A flat, greasy surface built from helices is a hard thing to grip selectively. Its leucines, isoleucine and alanines offer area but little direction, its glycines leave shallow gaps where only a well-shaped side chain fits, and its few polar groups, a threonine, a serine and an arginine, sit among them. A binder has to cover the grease, respect the tight spots and still satisfy the polar groups. That is the problem posed by this site on the hydrogenase maturation protease of Ectothiorhodospira mobilis, an enzyme of the family that trims a hydrogenase subunit as it matures. The binder is a 64-residue miniprotein whose first two helices are the ones altered here. Structures and outcomes alike are calculated, not measured, so every gain or loss below is an estimate.

Target sequence: MEPLLKVIGIGSPQGEDRLGWEAARSLEGLDRVSVVCLDRPGPSLLHALEGETAVVLLDAMETDLPPGCVRLLRAADLITGGDGLSSHELGVAGTLALGRALGSLPGRLWLIGIQGRGQGGLSERERAAAFTAVRRQVQGLLQEQATGAPPGAKARDRHADPANGQ

Starting binder: MTKEEYEEEEKKWYREQFAIARQKVKNSKEYSKQEKRDILRFLRVYARYPIGEDYEFPDAEDDQ

Folding the sequences together gives this model.
């Protein structure tokens, strides 16, 4: 079955940077989802995005949010904001800015950030809750992809079809 | 290939891609003059992470 959504875990083997990889691997059983893990932004990330229509990036966050929090962001917000992500955050933002200027980004591109605890890492309970939340977010996006043009979705409109969005 | 050699090839790749991206922005029919200036400045700032803080694009004065 051809995938509807590609998940890219960005991380490294060091400390909590591996949360993106671990979250991505926890999704490998989902139907219609392909999973790839990368150890850095840059050429590999742009290549993994090439030709895709819907992609979710998973990465660790380093913000003031409670440990284990999961946040869904659109890629446009990441490019303009620059806050709240792990030590390779600038590399991801720069890679996405480059892809936007080249016209090579997917039309649907999100980031799900996973807030780490810092020294000591997340507890087993915190990790399980975070990965459950990531899975729920990914399943929601997957359902949006699967229902992108159902006949009934536009019938509830008041005659106007909104201008075609992305 | 050594780690150092790999990193230098990656920087070369970034220099090439950012140069291509900057030309596409400059030649775009879809952006206003102000949008082009903003995008070019944005690309210059973010290129410093993968390429280096002291890198200057040959066409940097176009960002003014």

On the target, the site runs from Gly42, Pro43 and Leu46 through Ile79, Thr80, Ser87 and Leu90 to the stretch from Gly91 to Leu102, which includes Arg100. The starting binder has no reliable predicted placement there, so its contacts cannot be described. Each trial alters the working design, the best one so far.

The opening trial makes the swap A21N in the binder's first helix. With no dependable placement, what Ala21 touches is unknown. The swap ranks worse, and the working design stays as it is. Asn21 has no reliable placement either, so contacts cannot explain the result.

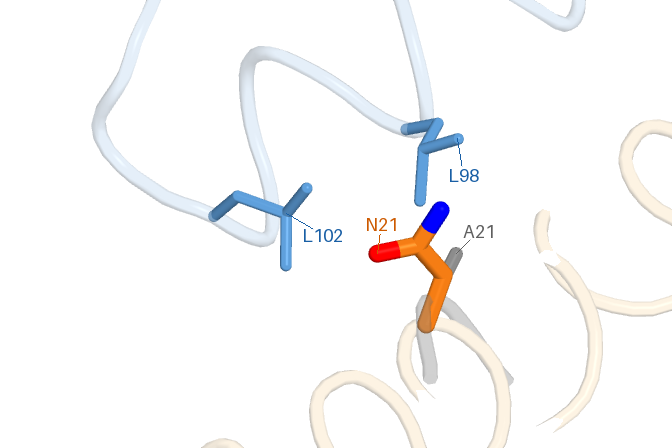
A21N, with the old side chain gray, the new one orange and the target's Leu98 and Leu102 blue; the old binder is laid onto the new pose. Throughout, dashed lines are the polar contacts of just the one model drawn; only those that persist from model to model count as bonds in the text.

The next trial pairs Y31R, in the loop between the helices, with L43V in the second helix; neither old residue has a known contact. Predicted binding is improved, and both swaps are kept. Arg31 now hydrogen-bonds to the backbone of the target's Arg100 and Ala101, while Val43 lightly touches Ala97 and Ala101. The new polar contact may help, but the pair cannot be separated here.

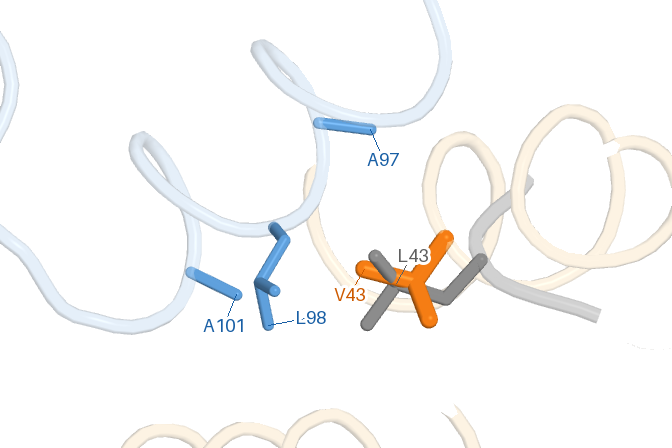
L43V, drawn with the target's Ala97, Leu98 and Ala101.

Now Y49G removes a large aromatic side chain from the second helix, where Tyr49 rests against the target's Leu90. The trial ranks better, and Gly49 joins the working design. Gly49 itself has no lasting contact. Elsewhere the binder's Trp13, Ile20 and Val43 gain packing on Gly42, Leu102 and Ala97, while Phe42 loses Arg100. Perhaps the smaller residue lets the others settle, though the contacts do not prove it.

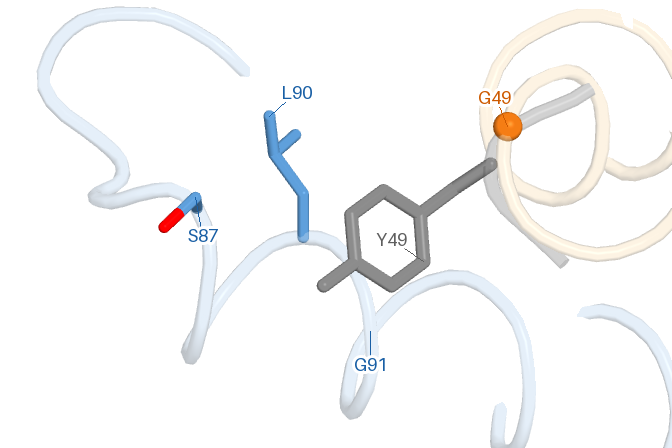
Y49G, drawn with the target's Ser87, Leu90 and Gly91.

V43L puts back the starting leucine where Val43 packs against the target's Ala97 and Leu98. The swap is predicted to be strongly harmful and is dropped. The confident placement vanishes; the likeliest reason is that the longer side chain fits poorly in this version of the binder.

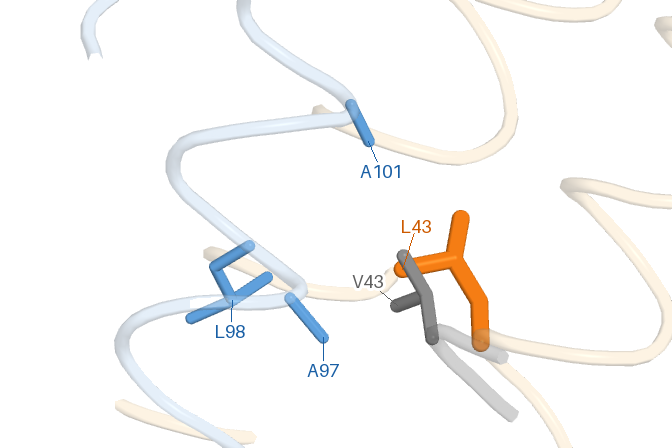
V43L, drawn with the target's Ala97, Leu98 and Ala101.

Three swaps come together next: R31Y, V43L and R48K. Arg31 hydrogen-bonds to the backbone of the target's Arg100, Val43 packs on Ala97 and Leu98, and Arg48 has no lasting contact. Predicted binding is greatly reduced, and the working design stands. No reliable pose remains. V43L alone has already done as badly, so the other two swaps cannot be judged.

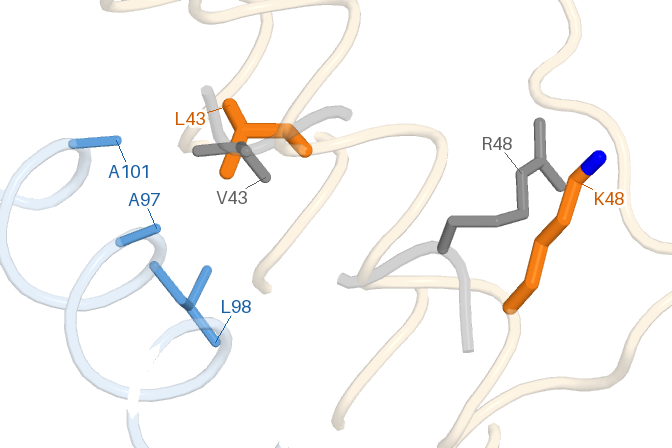
V43L and R48K, drawn with the target's Ala97, Leu98 and Ala101.

K24R exchanges one positive side chain for another in the first helix, where Lys24 packs along the target's Leu102. Predicted binding is essentially unchanged, and the swap is not carried forward. Arg24 keeps that packing and adds a hydrogen bond to the backbone of Leu102, but the binder's Tyr46 loses its contacts with Gly82. The gain and the loss may offset each other.

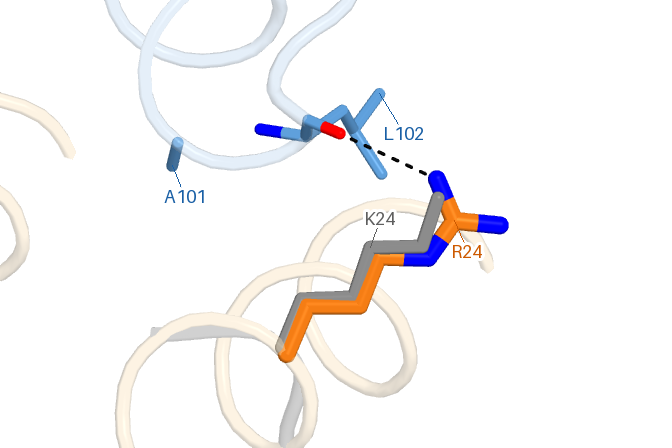
K24R, drawn with the target's Ala101 and Leu102.

D38P places a proline in the second helix, at a position with no lasting contact to the target. It is predicted to destabilize the complex severely, and Asp38 stays. The pose is lost. Since Asp38 touches nothing, the probable cause lies within the binder: proline fits poorly inside a helix.

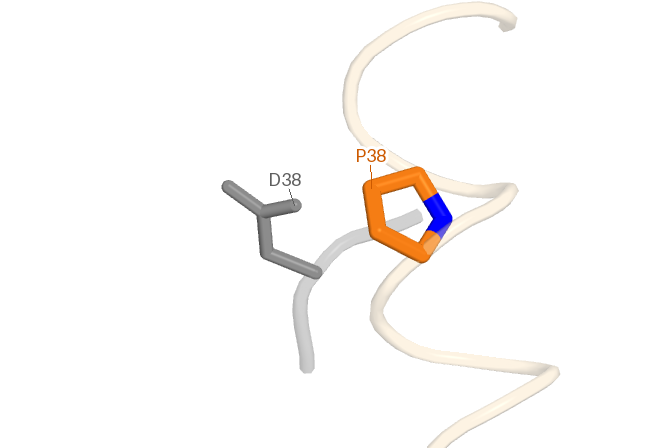
D38P, where no target residue lies close enough to be drawn.

Here F18M accompanies K24R. Phe18 lightly touches the target's Leu98, and Lys24 packs on Leu102. The pair ranks far worse and is rejected, with no trustworthy placement. K24R alone is close to neutral in this same design, so suspicion falls on losing the aromatic ring at 18, or on the combination.

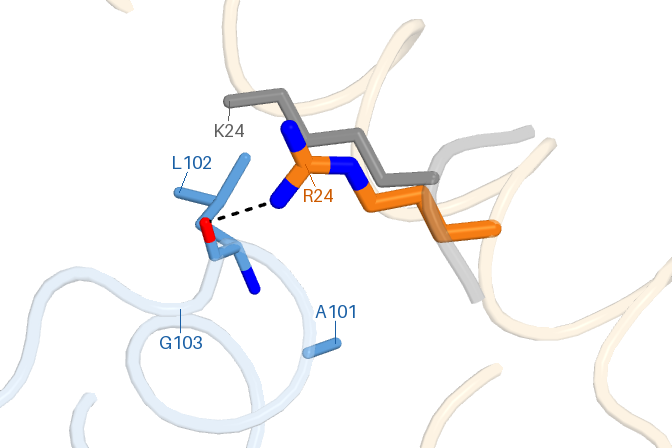
K24R, drawn with the target's Ala101, Leu102 and Gly103.

Another trial combines Y6L, K24Y and F42L. Tyr6 packs on and hydrogen-bonds to the target's Arg40, Lys24 packs on Leu102, and Phe42 covers Ile79 and Thr80. The predicted effect is strongly negative, and none of the three is kept. The placement collapses, perhaps because two aromatic rings and a positive charge go at once; which loss matters most is unknown.

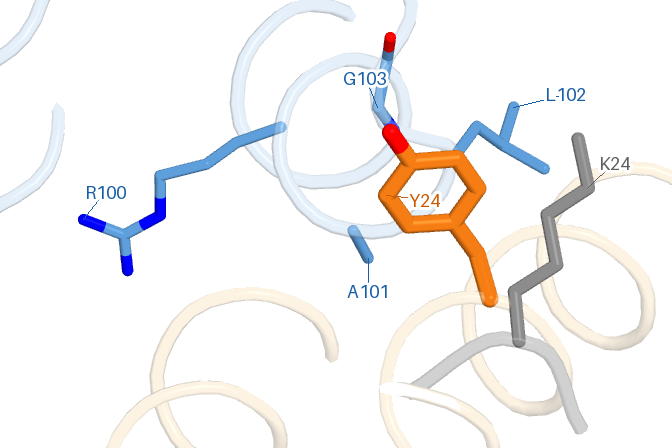
K24Y, laid onto the earlier design's pose and drawn with the target's Arg100, Ala101, Leu102 and Gly103.

I39K sets a charged side chain where Ile39 packs on the target's Ala101. Predicted binding falls heavily, so Ile39 stays. No dependable pose survives, plausibly because a charge is costly to bury against a greasy surface.

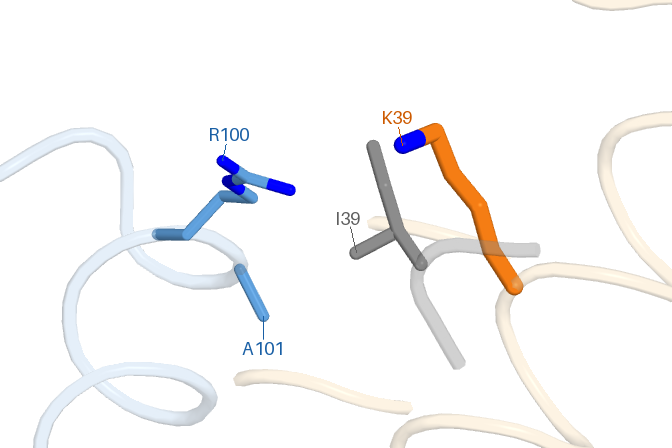
I39K, drawn with the target's Arg100 and Ala101.

Y6F, F42Q and G49Y are made together. Tyr6 holds the target's Arg40, Phe42 packs on Ile79 and Thr80, and Gly49 has no lasting contact. The trio is predicted to stabilize the complex, and all three swaps enter the working design. Phe6 makes no steady contact, Gln42 packs on Ile79 and hydrogen-bonds to Arg100, and Tyr49 packs on Leu90. The binder's Glu10 also forms a salt bridge with Arg40, while Ile20 and Val43 lose packing. The new polar contacts may outweigh those losses, but no single swap can claim the gain.

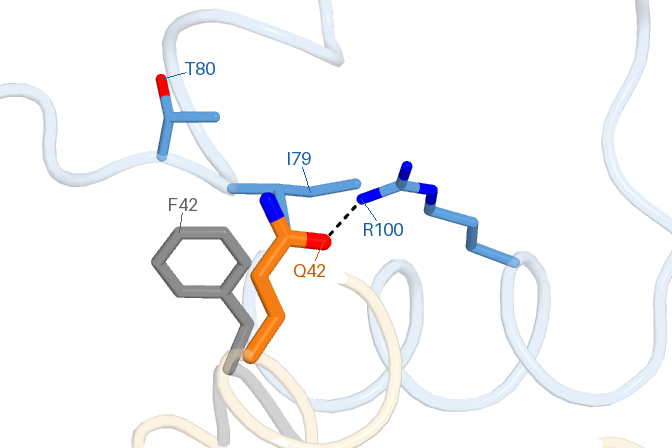
F42Q, drawn with the target's Ile79, Thr80 and Arg100.

K24V, E35H and Y46V follow as a set. Lys24 packs on Leu102 and hydrogen-bonds to its backbone, Glu35 grazes Arg100, and Tyr46 covers Ile79, Ala93, Gly94 and Ala97 while hydrogen-bonding to the backbone of Leu78 and Ile79. The set is predicted to be very harmful and is discarded. The pose disappears; losing Tyr46's ring and hydroxyl is one likely contributor, though the three are not separated.

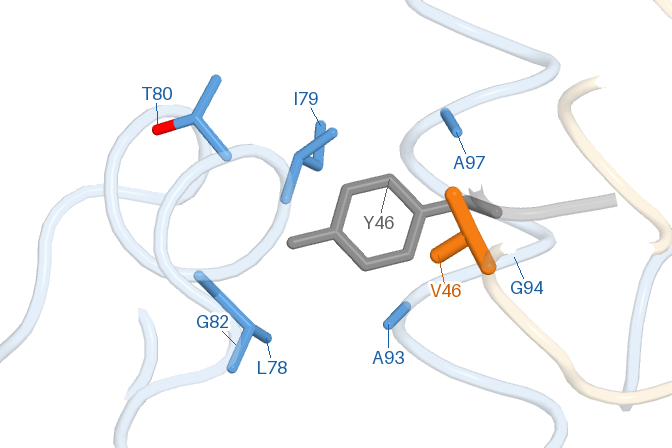
Y46V, drawn with the target's Leu78, Ile79, Thr80, Gly82, Ala93, Gly94 and Ala97.

V43L returns, now in a binder carrying Phe6, Gln42 and Tyr49. Val43 lightly touches the target's Ala97 and Ala101. This time the swap is predicted to be harmless, but Val43 is retained. Leu43 packs on Ala97, Leu98 and Ala101, yet the binder's Tyr14 loses a hydrogen bond to Thr95, and Ala21 and Ile39 lose packing. Better local cover seems to be paid for elsewhere.

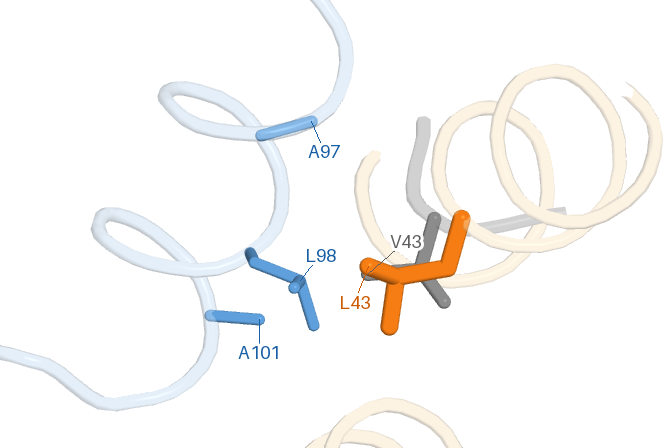
V43L in the later working design, drawn with the target's Ala97, Leu98 and Ala101.

Y46L tests Tyr46 alone, with its packing across Ile79, Ala93, Gly94 and Ala97 and its hydrogen bonds to the backbone of Leu78 and Ile79. The swap ranks worse, and Tyr46 remains. Leu46 still packs on Ile79, Ala93 and Ala97 but loses the hydrogen bonds, as expected for a side chain with no polar group; Arg31's bonds go too.

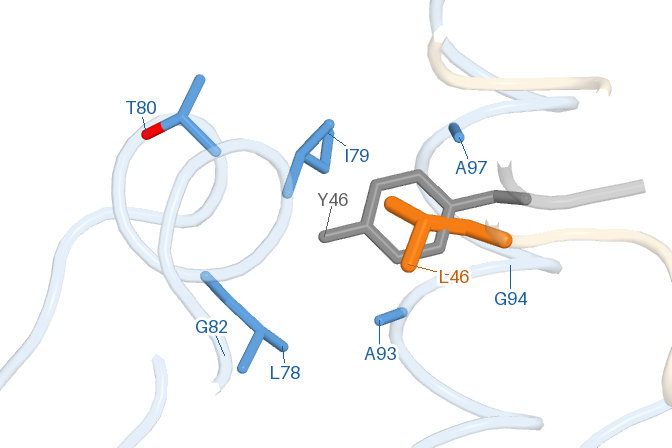
Y46L, drawn with the target's Leu78, Ile79, Thr80, Gly82, Ala93, Gly94 and Ala97.

A21T revisits the first helix, where Ala21 packs against the target's Ala101 and Leu102. Predicted binding is sharply reduced, and the alanine stays. The placement is lost, probably because threonine brings extra bulk and a polar group to a close, greasy contact.

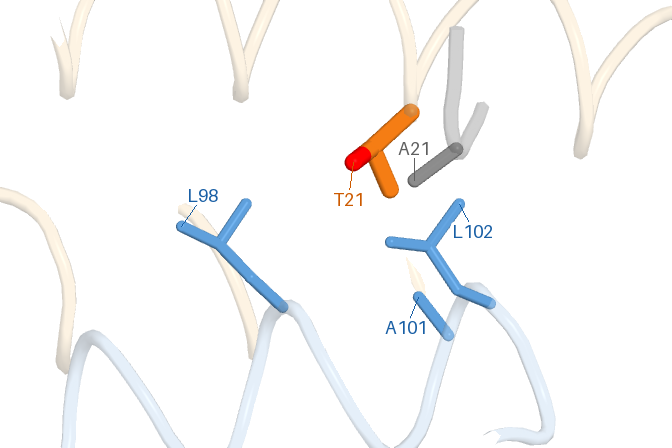
A21T, drawn with the target's Leu98, Ala101 and Leu102.

Q42N shortens a side chain that packs on the target's Ile79 and hydrogen-bonds to Arg100. It ranks worse, so Gln42 is kept. Asn42 finds a hydrogen bond to the backbone of Ile79 but gives up both earlier contacts, perhaps because it is too short to keep them.

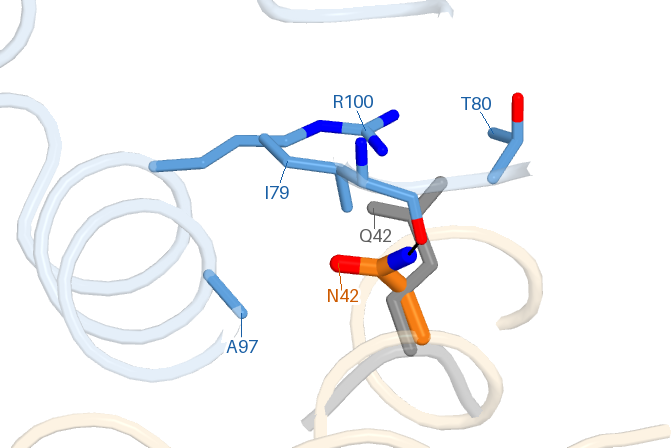
Q42N, drawn with the target's Ile79, Thr80, Ala97 and Arg100.

P50V replaces a proline in the second helix that packs on the target's Gly94. Predicted binding is greatly improved, and Val50 is carried forward. Val50 makes no steady contact of its own. Tyr46 gains a hydrogen bond to Thr95 and Tyr14 packs on Pro43, while Glu10 loses its salt bridge. The contacts alone do not account for so large a gain; relief from a helix-straining proline is a plausible cause.

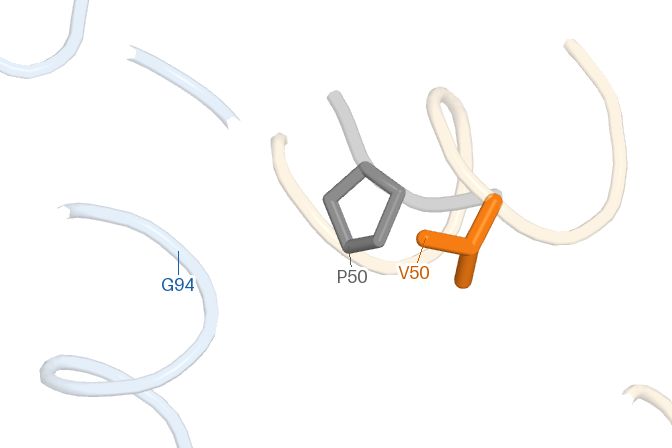
P50V, drawn with the target's Gly94.

Q17K, Q42E and V43A arrive together. Gln17 packs on the target's Leu98, Gln42 hydrogen-bonds to Arg100, and Val43 lightly touches Ala97, Leu98 and Ala101. The predicted effect is strongly negative, and the working design is unchanged. Lys17 reaches Leu98 and Leu102, and Glu42 forms a salt bridge with Arg100, but Ala43 touches nothing steadily and Tyr46 loses Thr95. The smaller side chain at 43 may contribute, though blame cannot be divided.

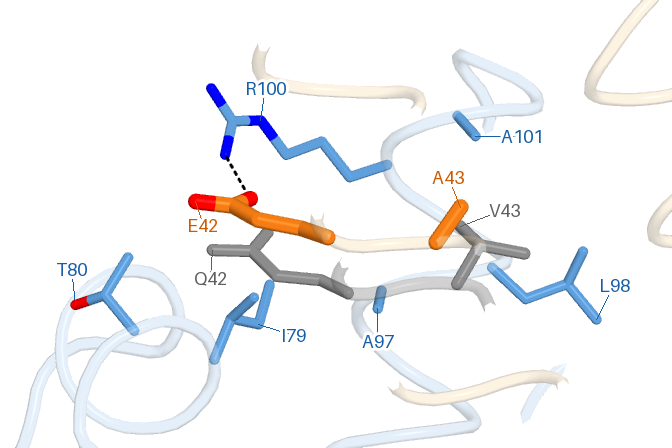
Q42E and V43A, drawn with the target's Ile79, Thr80, Ala97, Leu98, Arg100 and Ala101.

Q42F trades the hydrogen bond between Gln42 and the target's Arg100 for an aromatic ring. The trial ranks about level, and Gln42 stays. Phe42 packs on Ile79, Leu85, Leu90, Ala93 and Ala97, and Glu10 regains its salt bridge with Arg40. Broad greasy contact appears to compensate for the lost polar one.

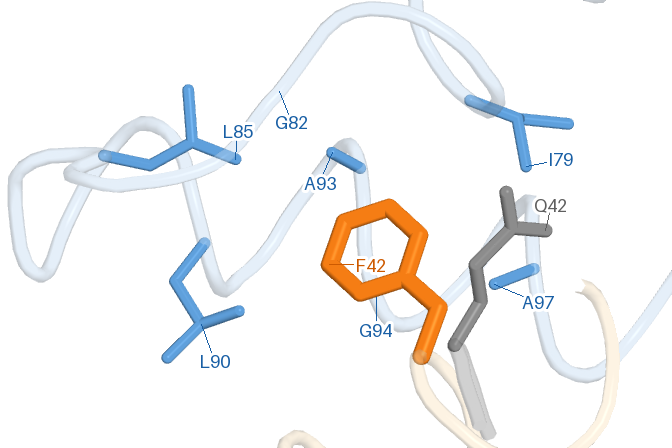
Q42F, drawn with the target's Ile79, Gly82, Leu85, Leu90, Ala93, Gly94 and Ala97.

The best design overall is the one created by P50V, which ranks far above the start and has a confident predicted interface. It differs from the start by Y6F, Y31R, F42Q, L43V and P50V.

Best design: MTKEEFEEEEKKWYREQFAIARQKVKNSKERSKQEKRDILRQVRVYARYVIGEDYEFPDAEDDQ

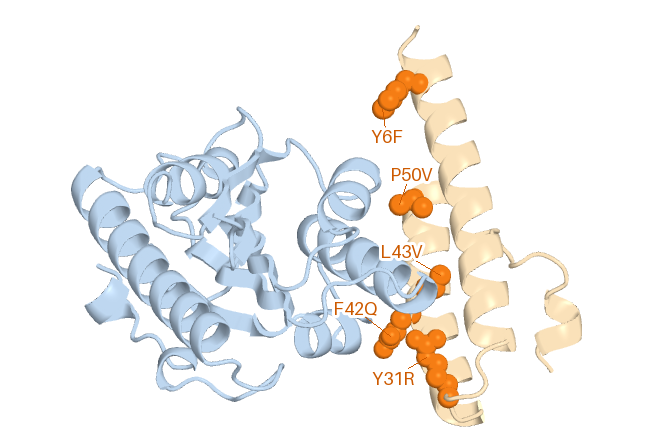
The whole complex, with the target pale blue, the binder pale orange and the side chains that differ from the start shown as orange spheres.

What the predictions favor is a greasy two-helix face with a few well-placed polar contacts. In the first helix, Trp13 and Tyr14 cover the target's Pro43, and Tyr14, Gln17 and Phe18 meet Leu98. Position 21 wants to stay small, since both asparagine and threonine rank worse than alanine against the Ala101 and Leu102 area. Position 24 suits a long, positive side chain that lies along Leu102: arginine does about as well as lysine, while tyrosine and valine appear only in failed combinations.

In the second helix, Ile39 should stay greasy against Ala101. Tyr46 earns its place with both ring and hydroxyl, packing near Gly94 and Leu98 and bonding to Thr95; leucine covers only part of that role. Position 42 accepts glutamine, which reaches Arg100, or phenylalanine, which spreads over the grease, but asparagine does worse. Valine is the safer choice at 43, because leucine is harmful in one version of the binder and neutral in another.

Some lessons stay open. Arg31 arrives with a helpful pair, never alone. Position 49 improves the ranking once as glycine and again, with two partners, as tyrosine, so its preference depends on context. Replacing Phe18 looks risky, but methionine is never tried by itself.

The things to avoid are a charge at 39, added polar bulk at 21, and proline within the second helix: adding one at 38 is predicted to be very harmful, and removing one at 50 very helpful, though neither effect is explained by direct contacts. A new salt bridge is no guarantee either, as the failed trio containing Glu42 shows. The helices must hold their shape before their side chains can do their work.